# Shaping a minibinder for an anti-sigma factor antagonist

A serine sits where a loop turns into a helix on our target, an anti-sigma factor antagonist from Streptomycetaceae. Around it lie acidic loops and helices bearing leucine, valine and methionine. A 66-residue minibinder lays two helices across this site.

Target sequence: MGRGGDDSARPVEVAVRRSGGAMVLAVRGELDLDSFEPLRAALSEAVRQDASLVVVDMSQVTFCDSSTMNVLLRADADLGPGRLRIAAPSPFVARLFGLVGLQMVLPLRDTVEEALAGSEDLA

Starting binder: SPRMEFILDTFDLFKRRLKELKEKGASKEEIEDVQKKMRKFHEYEKLYFNGKISWEEFERKVDKLK

All structures and effects on binding here are computed, so treat them as a model's plausible guesses rather than measurements. Each design makes one or more swaps in the reference, the best binder up to that point.

## Design 1: M4L

Met4, in the binder's first helix, rests against target Val100 and Leu102. With leucine there, the design is a better predicted binder and becomes the reference.

Leu4 keeps the same partners, and binder Lys46 gains a salt bridge to target Glu30. The less flexible leucine may fit this hydrophobic patch at a lower entropic cost.

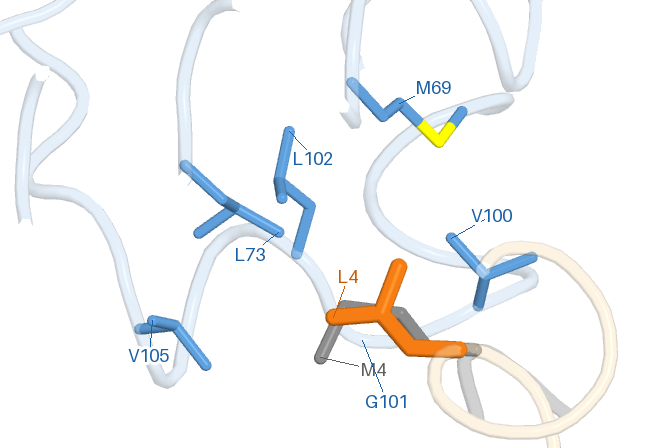
M4L near target Val100 and Leu102, with the old side chain gray, the new one orange and target residues blue. These views use one predicted model apiece and draw its polar contacts as dashes; the text goes by what most predictions agree on, which may be fewer bonds.

## Design 2: K15W

Lys15, further along the same binder helix, holds its positive charge close to that of target Arg74. Tryptophan makes a poorer predicted binder, so lysine stays.

Trp15 removes the like-charge pairing and lies against target Leu33 and Phe36. These changes look favorable and do not explain the loss.

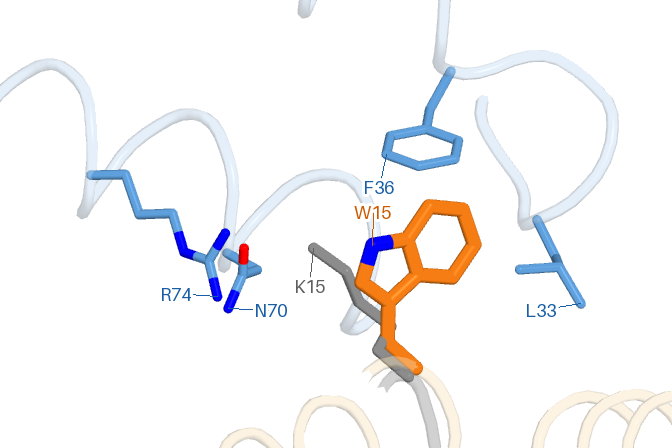
K15W with target Leu33, Phe36, Asn70 and Arg74.

## Design 3: F49Y

In the binder's second helix, Phe49 touches target Phe63, Asp65, Met69, Leu96 and Val100, while its backbone hydrogen-bonds to Arg95. The tyrosine version is a better predicted binder and is carried forward.

Tyr49 retains Phe63, Asp65 and Leu96, and the salt bridge from binder Lys46 disappears. A hydroxyl may suit this border between polar and hydrophobic surface, though the contacts show no clear cause.

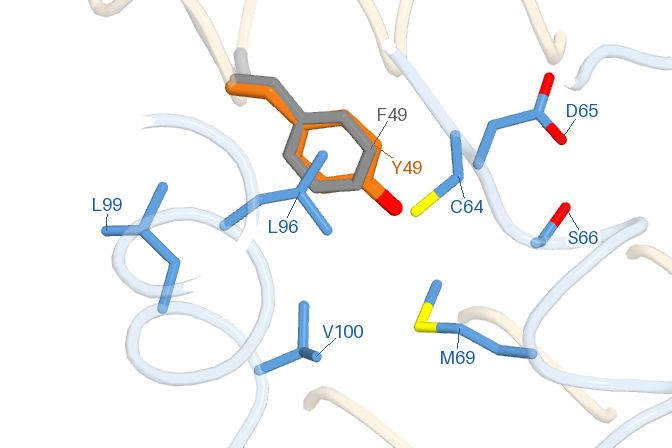
F49Y beside target Asp65, Met69, Leu96 and Val100.

## Design 4: L4F/E45D

Binder Leu4 sits on target Val100 and Leu102. Binder Glu45, in the second helix, hydrogen-bonds to the backbone and side chain of target Ser66, despite the nearby negative charge of Asp65. The double swap is a far poorer predicted binder and is dropped.

No reliable pose emerges. Phenylalanine may crowd its patch, or the shorter aspartate may fail to reach Ser66; this design cannot separate the two.

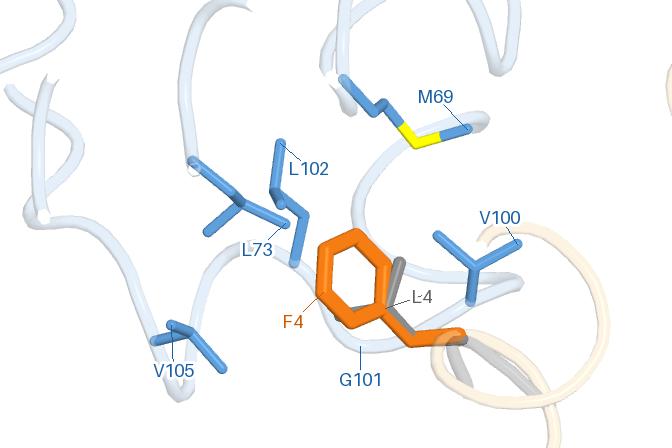
L4F laid onto the reference pose, near target Val100, Leu102 and Val105.

## Design 5: R3V/R39L

Both binder arginines are peripheral: Arg3 grazes target Leu99, and Arg39 grazes Leu33. Replacing them yields a much poorer predicted binder, and the reference stands.

Val3 meets target Val100, Leu39 finds no lasting partner, and binder Phe11 and Tyr49 gain hydrophobic contacts. None of this accounts for the decline. Losing positive charge near an acidic site is one possible cause.

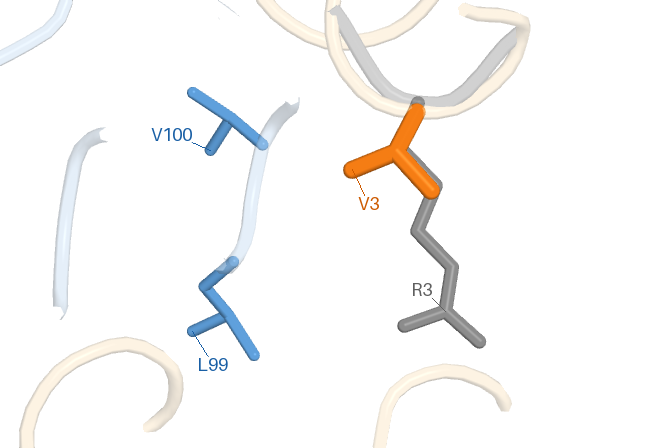
R3V next to target Leu99 and Val100.

## Design 6: L4M/E45D

Binder Leu4, on target Val100 and Leu102, returns to methionine, while Glu45, the partner of target Ser66, again becomes aspartate. This is a far poorer predicted binder, and neither swap is kept.

The binder cannot be placed with confidence. Since methionine sat on this patch in the starting design, suspicion falls mainly on Asp45. It preserves the charge but is one methylene shorter, probably too short for the same hydrogen bonds.

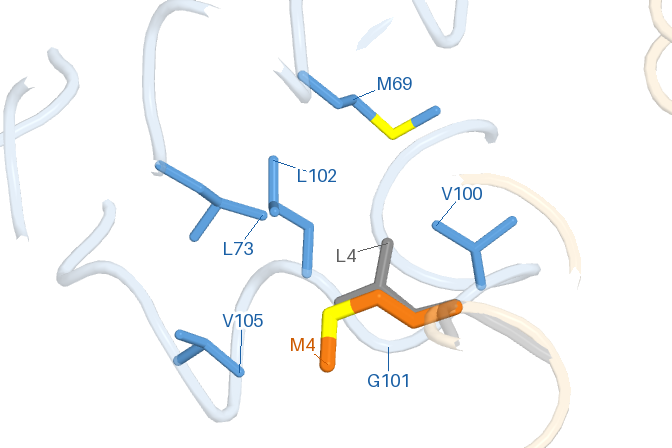
L4M superimposed on the reference pose, with target Val100 and Leu102.

## Design 7: L8H/Y48S/Y49L

Binder Leu8 lies against target Met69, Asn70 and Leu73. Binder Tyr48 covers Leu99, and Tyr49 contacts Phe63, Asp65 and Leu96. Together the swaps give a much poorer predicted binder, which is set aside.

Its pose is too uncertain to read. Histidine and serine bring polar groups to largely hydrophobic surfaces, a plausible penalty, but no single swap can be blamed.

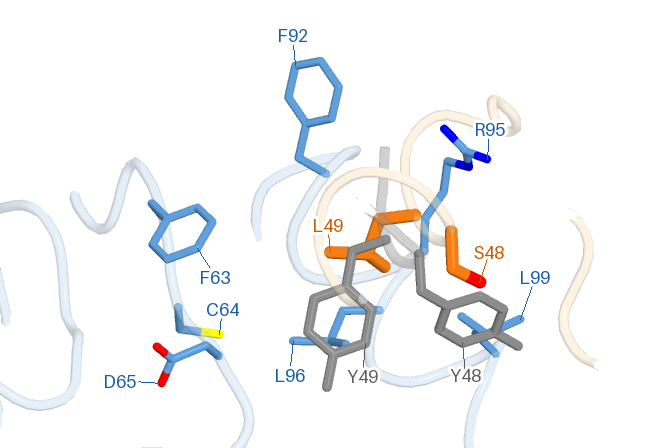
Y49L and Y48S near target Phe63, Arg95, Leu96 and Leu99.

## Design 8: E45Y

Here binder Glu45, hydrogen-bonded to target Ser66, changes alone. The result is a far poorer predicted binder, so glutamate remains.

There is no dependable pose. A bulky phenol presumably cannot reproduce the way a carboxylate accepts hydrogen bonds from both the serine's backbone and its hydroxyl. Removing the like charge beside target Asp65 evidently does not compensate.

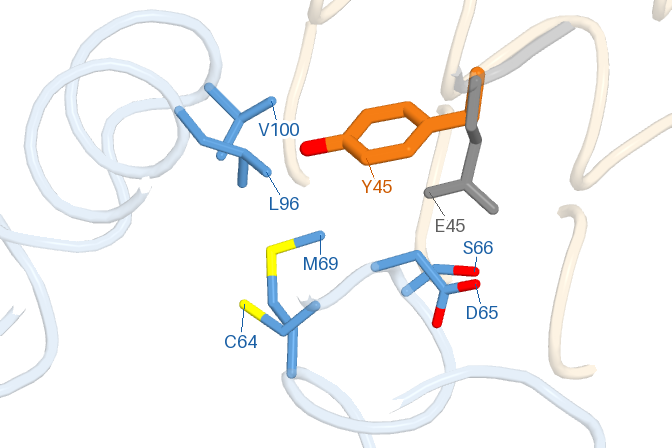
E45Y laid onto the reference pose, beside target Asp65, Ser66 and Met69.

## Design 9: F11Y/Y48F

Binder Phe11, lying over target Ser66, Ser67 and Asn70, gains a hydroxyl, while Tyr48, on target Leu99, loses one. The pair makes a better predicted binder and becomes the reference.

Both rings keep their partners, and binder Arg3 adds a hydrogen bond to the backbone of Leu99. Each ring may now match its surroundings better, tyrosine by polar residues and phenylalanine by leucine, although their separate contributions are unknown.

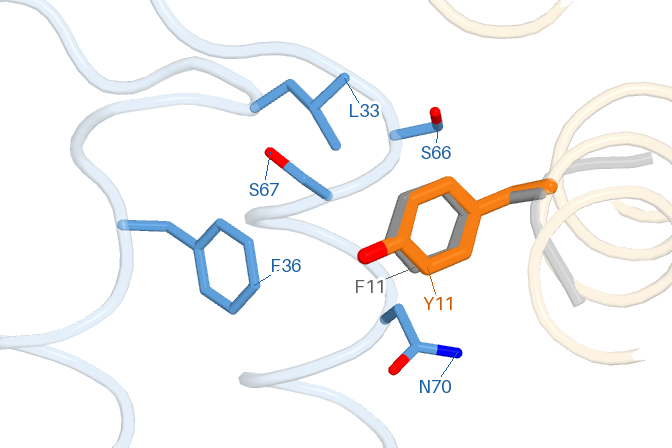
F11Y over target Ser66, Ser67 and Asn70.

## Design 10: V34A/H42L/K46R

In the binder's second helix, Val34 has no regular target contact. His42 touches target Leu33 and hydrogen-bonds to Asp65, while Lys46 rests on Phe63 and, in this reference, pairs with Glu30. A better predicted binder results, and all three swaps are carried forward.

Ala34 stays off the interface, Arg46 keeps the lysine's partners, and Leu42 keeps Leu33 without the hydrogen bond. Binder Arg3 now reaches target Val100, Leu4 reaches Val105, and Tyr11 trades Ser66 for Leu33. The close like-charge approach between binder Glu45 and target Asp65 also disappears. The binder may be seated more snugly, but the credit belongs to the set.

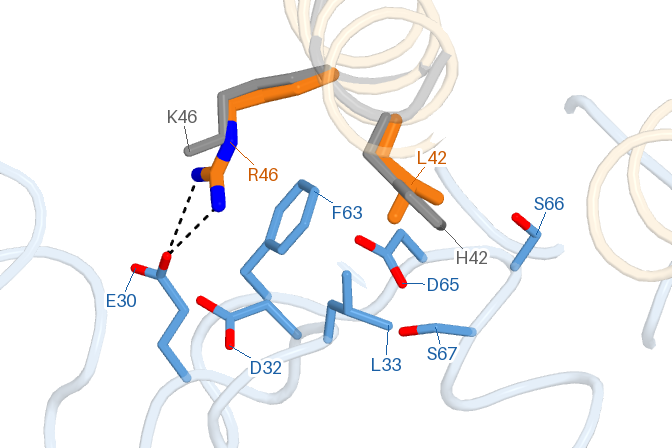
H42L and K46R with target Glu30, Leu33, Phe63 and Asp65.

## Design 11: Y49W

Binder Tyr49 now sits among target Phe63, Asp65, Leu96 and Val100. Enlarging it to tryptophan produces a far poorer predicted binder, and tyrosine stays.

Trp49 adds Met69 and Leu99 but loses Asp65. The larger ring may strain the fit of neighboring residues; touching more of the target does not guarantee improvement.

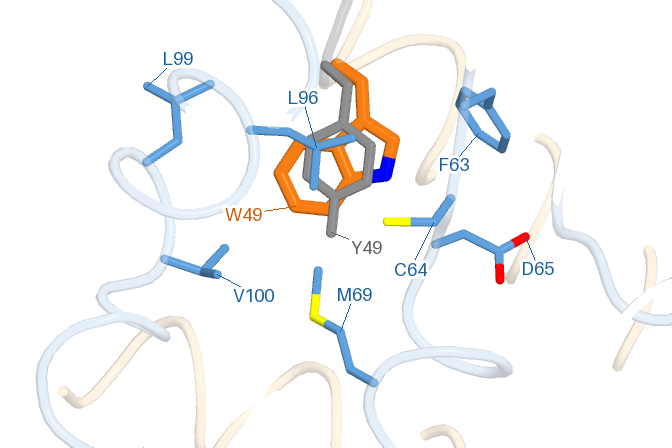
Y49W among target Phe63, Met69, Leu96, Leu99 and Val100.

## Design 12: Y49V

The same binder tyrosine, on target Phe63, Asp65, Leu96 and Val100, becomes valine. This is about as good a predicted binder, and the reference is unchanged.

Val49 contacts target Phe92, Arg95 and Leu96, with a backbone hydrogen bond to Arg95. Packing around Ser66 shifts, and binder Arg46 loses its salt bridge. Gains seem to offset losses, so a ring is apparently not essential here.

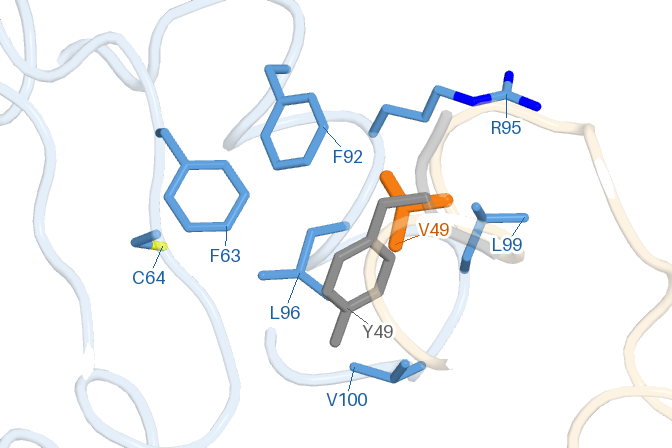
Y49V near target Phe92, Arg95 and Leu96.

## Design 13: E45R

This swap reverses the charge of binder Glu45, which lies against target Asp65 and hydrogen-bonds to Ser66. The arginine design is a much poorer predicted binder and is discarded.

No convincing pose is found. Arginine could in principle pair with Asp65, but its side chain donates hydrogen bonds, whereas the Ser66 backbone probably needs an acceptor.

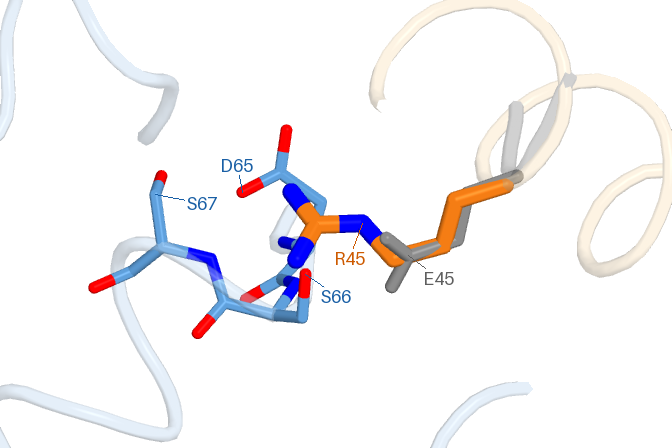
E45R overlaid on the reference pose, with target Asp65, Ser66 and Ser67.

## Design 14: R3L/F41L

Binder Arg3 hydrogen-bonds to the backbone of target Leu99 and touches Val100, while binder Phe41 only brushes Ser66. With leucine at both positions, the design is a poorer predicted binder and is not kept.

Leu3 retains Val100 without the hydrogen bond, and Leu41 makes no consistent contact. Some contacts appear elsewhere, but binder Leu4 leaves target Val105, and Tyr11 and Met38 leave Leu33. The loss echoes design 5 in suggesting a role for Arg3, though neither design isolates it.

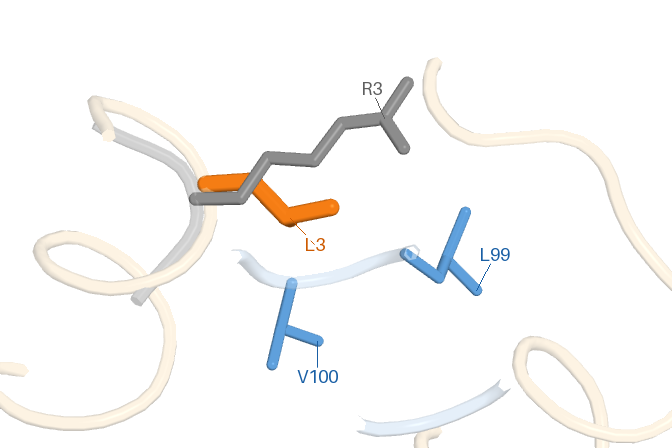
R3L beside target Leu99 and Val100.

## Design 15: L4Y/E45K

Binder Leu4 nestles among target Val100, Leu102 and Val105, with a backbone hydrogen bond to Val100, and binder Glu45 holds target Ser66. Swapping both gives a far poorer predicted binder, leaving the reference in place.

The pose is unresolved. Lysine cannot accept the glutamate's hydrogen bonds, which could be explanation enough, so we learn little about tyrosine at position 4.

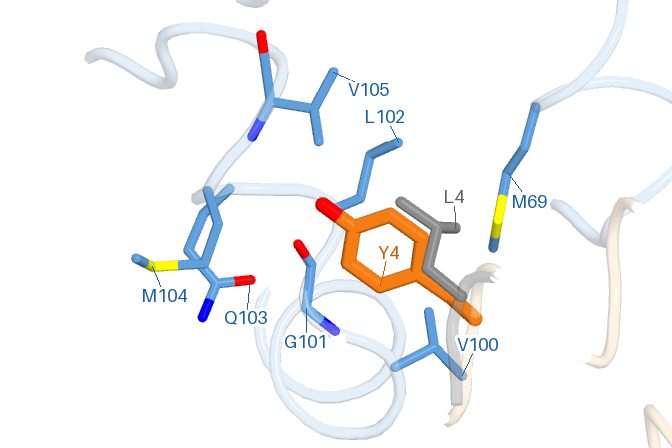
L4Y laid onto the reference pose, near target Val100, Leu102 and Val105.

## Design 16: Y11Q/F41S/R46F

Binder Tyr11 spans target Leu33, Ser67 and Asn70. Binder Phe41 skims Ser66, and Arg46 pairs with Glu30 while leaning on Phe63. This combination is a much poorer predicted binder and is dropped.

No trustworthy pose remains. Losing a broad ring at position 11, the salt bridge at 46 or hydrophobic bulk at 41 could each contribute.

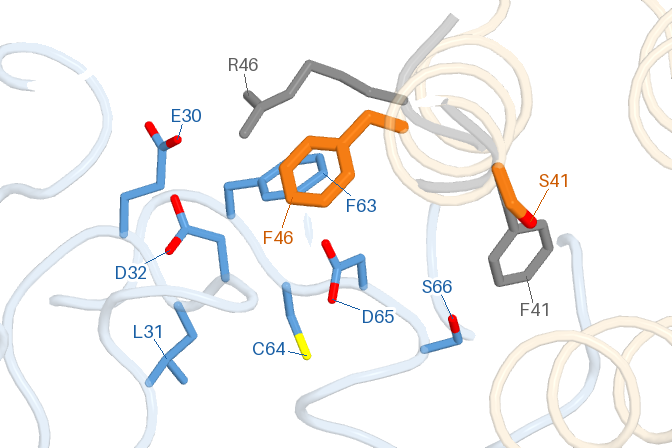
R46F and F41S superimposed on the reference pose, with target Glu30, Phe63 and Ser66.

## What this target wants from a binder

Design 10 is the best overall, carrying M4L/F11Y/V34A/H42L/K46R/Y48F/F49Y. It is a far better predicted binder than the start, with a confidently modelled interface.

Final binder: SPRLEFILDTYDLFKRRLKELKEKGASKEEIEDAQKKMRKFLEYERLFYNGKISWEEFERKVDKLK

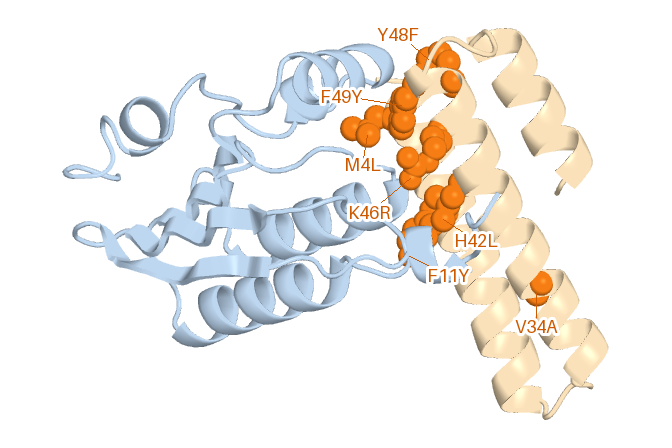
The final complex, with the target pale blue, the binder pale orange and side chains that differ from the start as orange spheres.

Most clearly, the predictions favor glutamate at binder position 45, hydrogen-bonded to target Ser66. Tyrosine and arginine each lose the modelled pose on their own, as do the designs containing aspartate or lysine.

On the binder's first helix, they favor Leu4 against the target's Val100, Leu102 and Val105 patch. The best design also has Leu8 on target Met69 and Leu73, Tyr11 across Leu33, Ser67 and Asn70, and Arg3 bonded to the Leu99 backbone. On the second helix, the favored combination puts hydrophobic Leu42 and Phe48 on target Leu33 and Leu99, and positive Arg39 and Arg46 opposite target Asp34 and Glu30. At position 49, tyrosine does well and valine about equally so.

The predictions argue against replacing Glu45, placing tryptophan at 15 or 49, or exchanging both Arg3 and Arg39 for hydrophobic residues. Combinations that turn hydrophobic or aromatic interface residues into smaller or more polar ones also fare badly.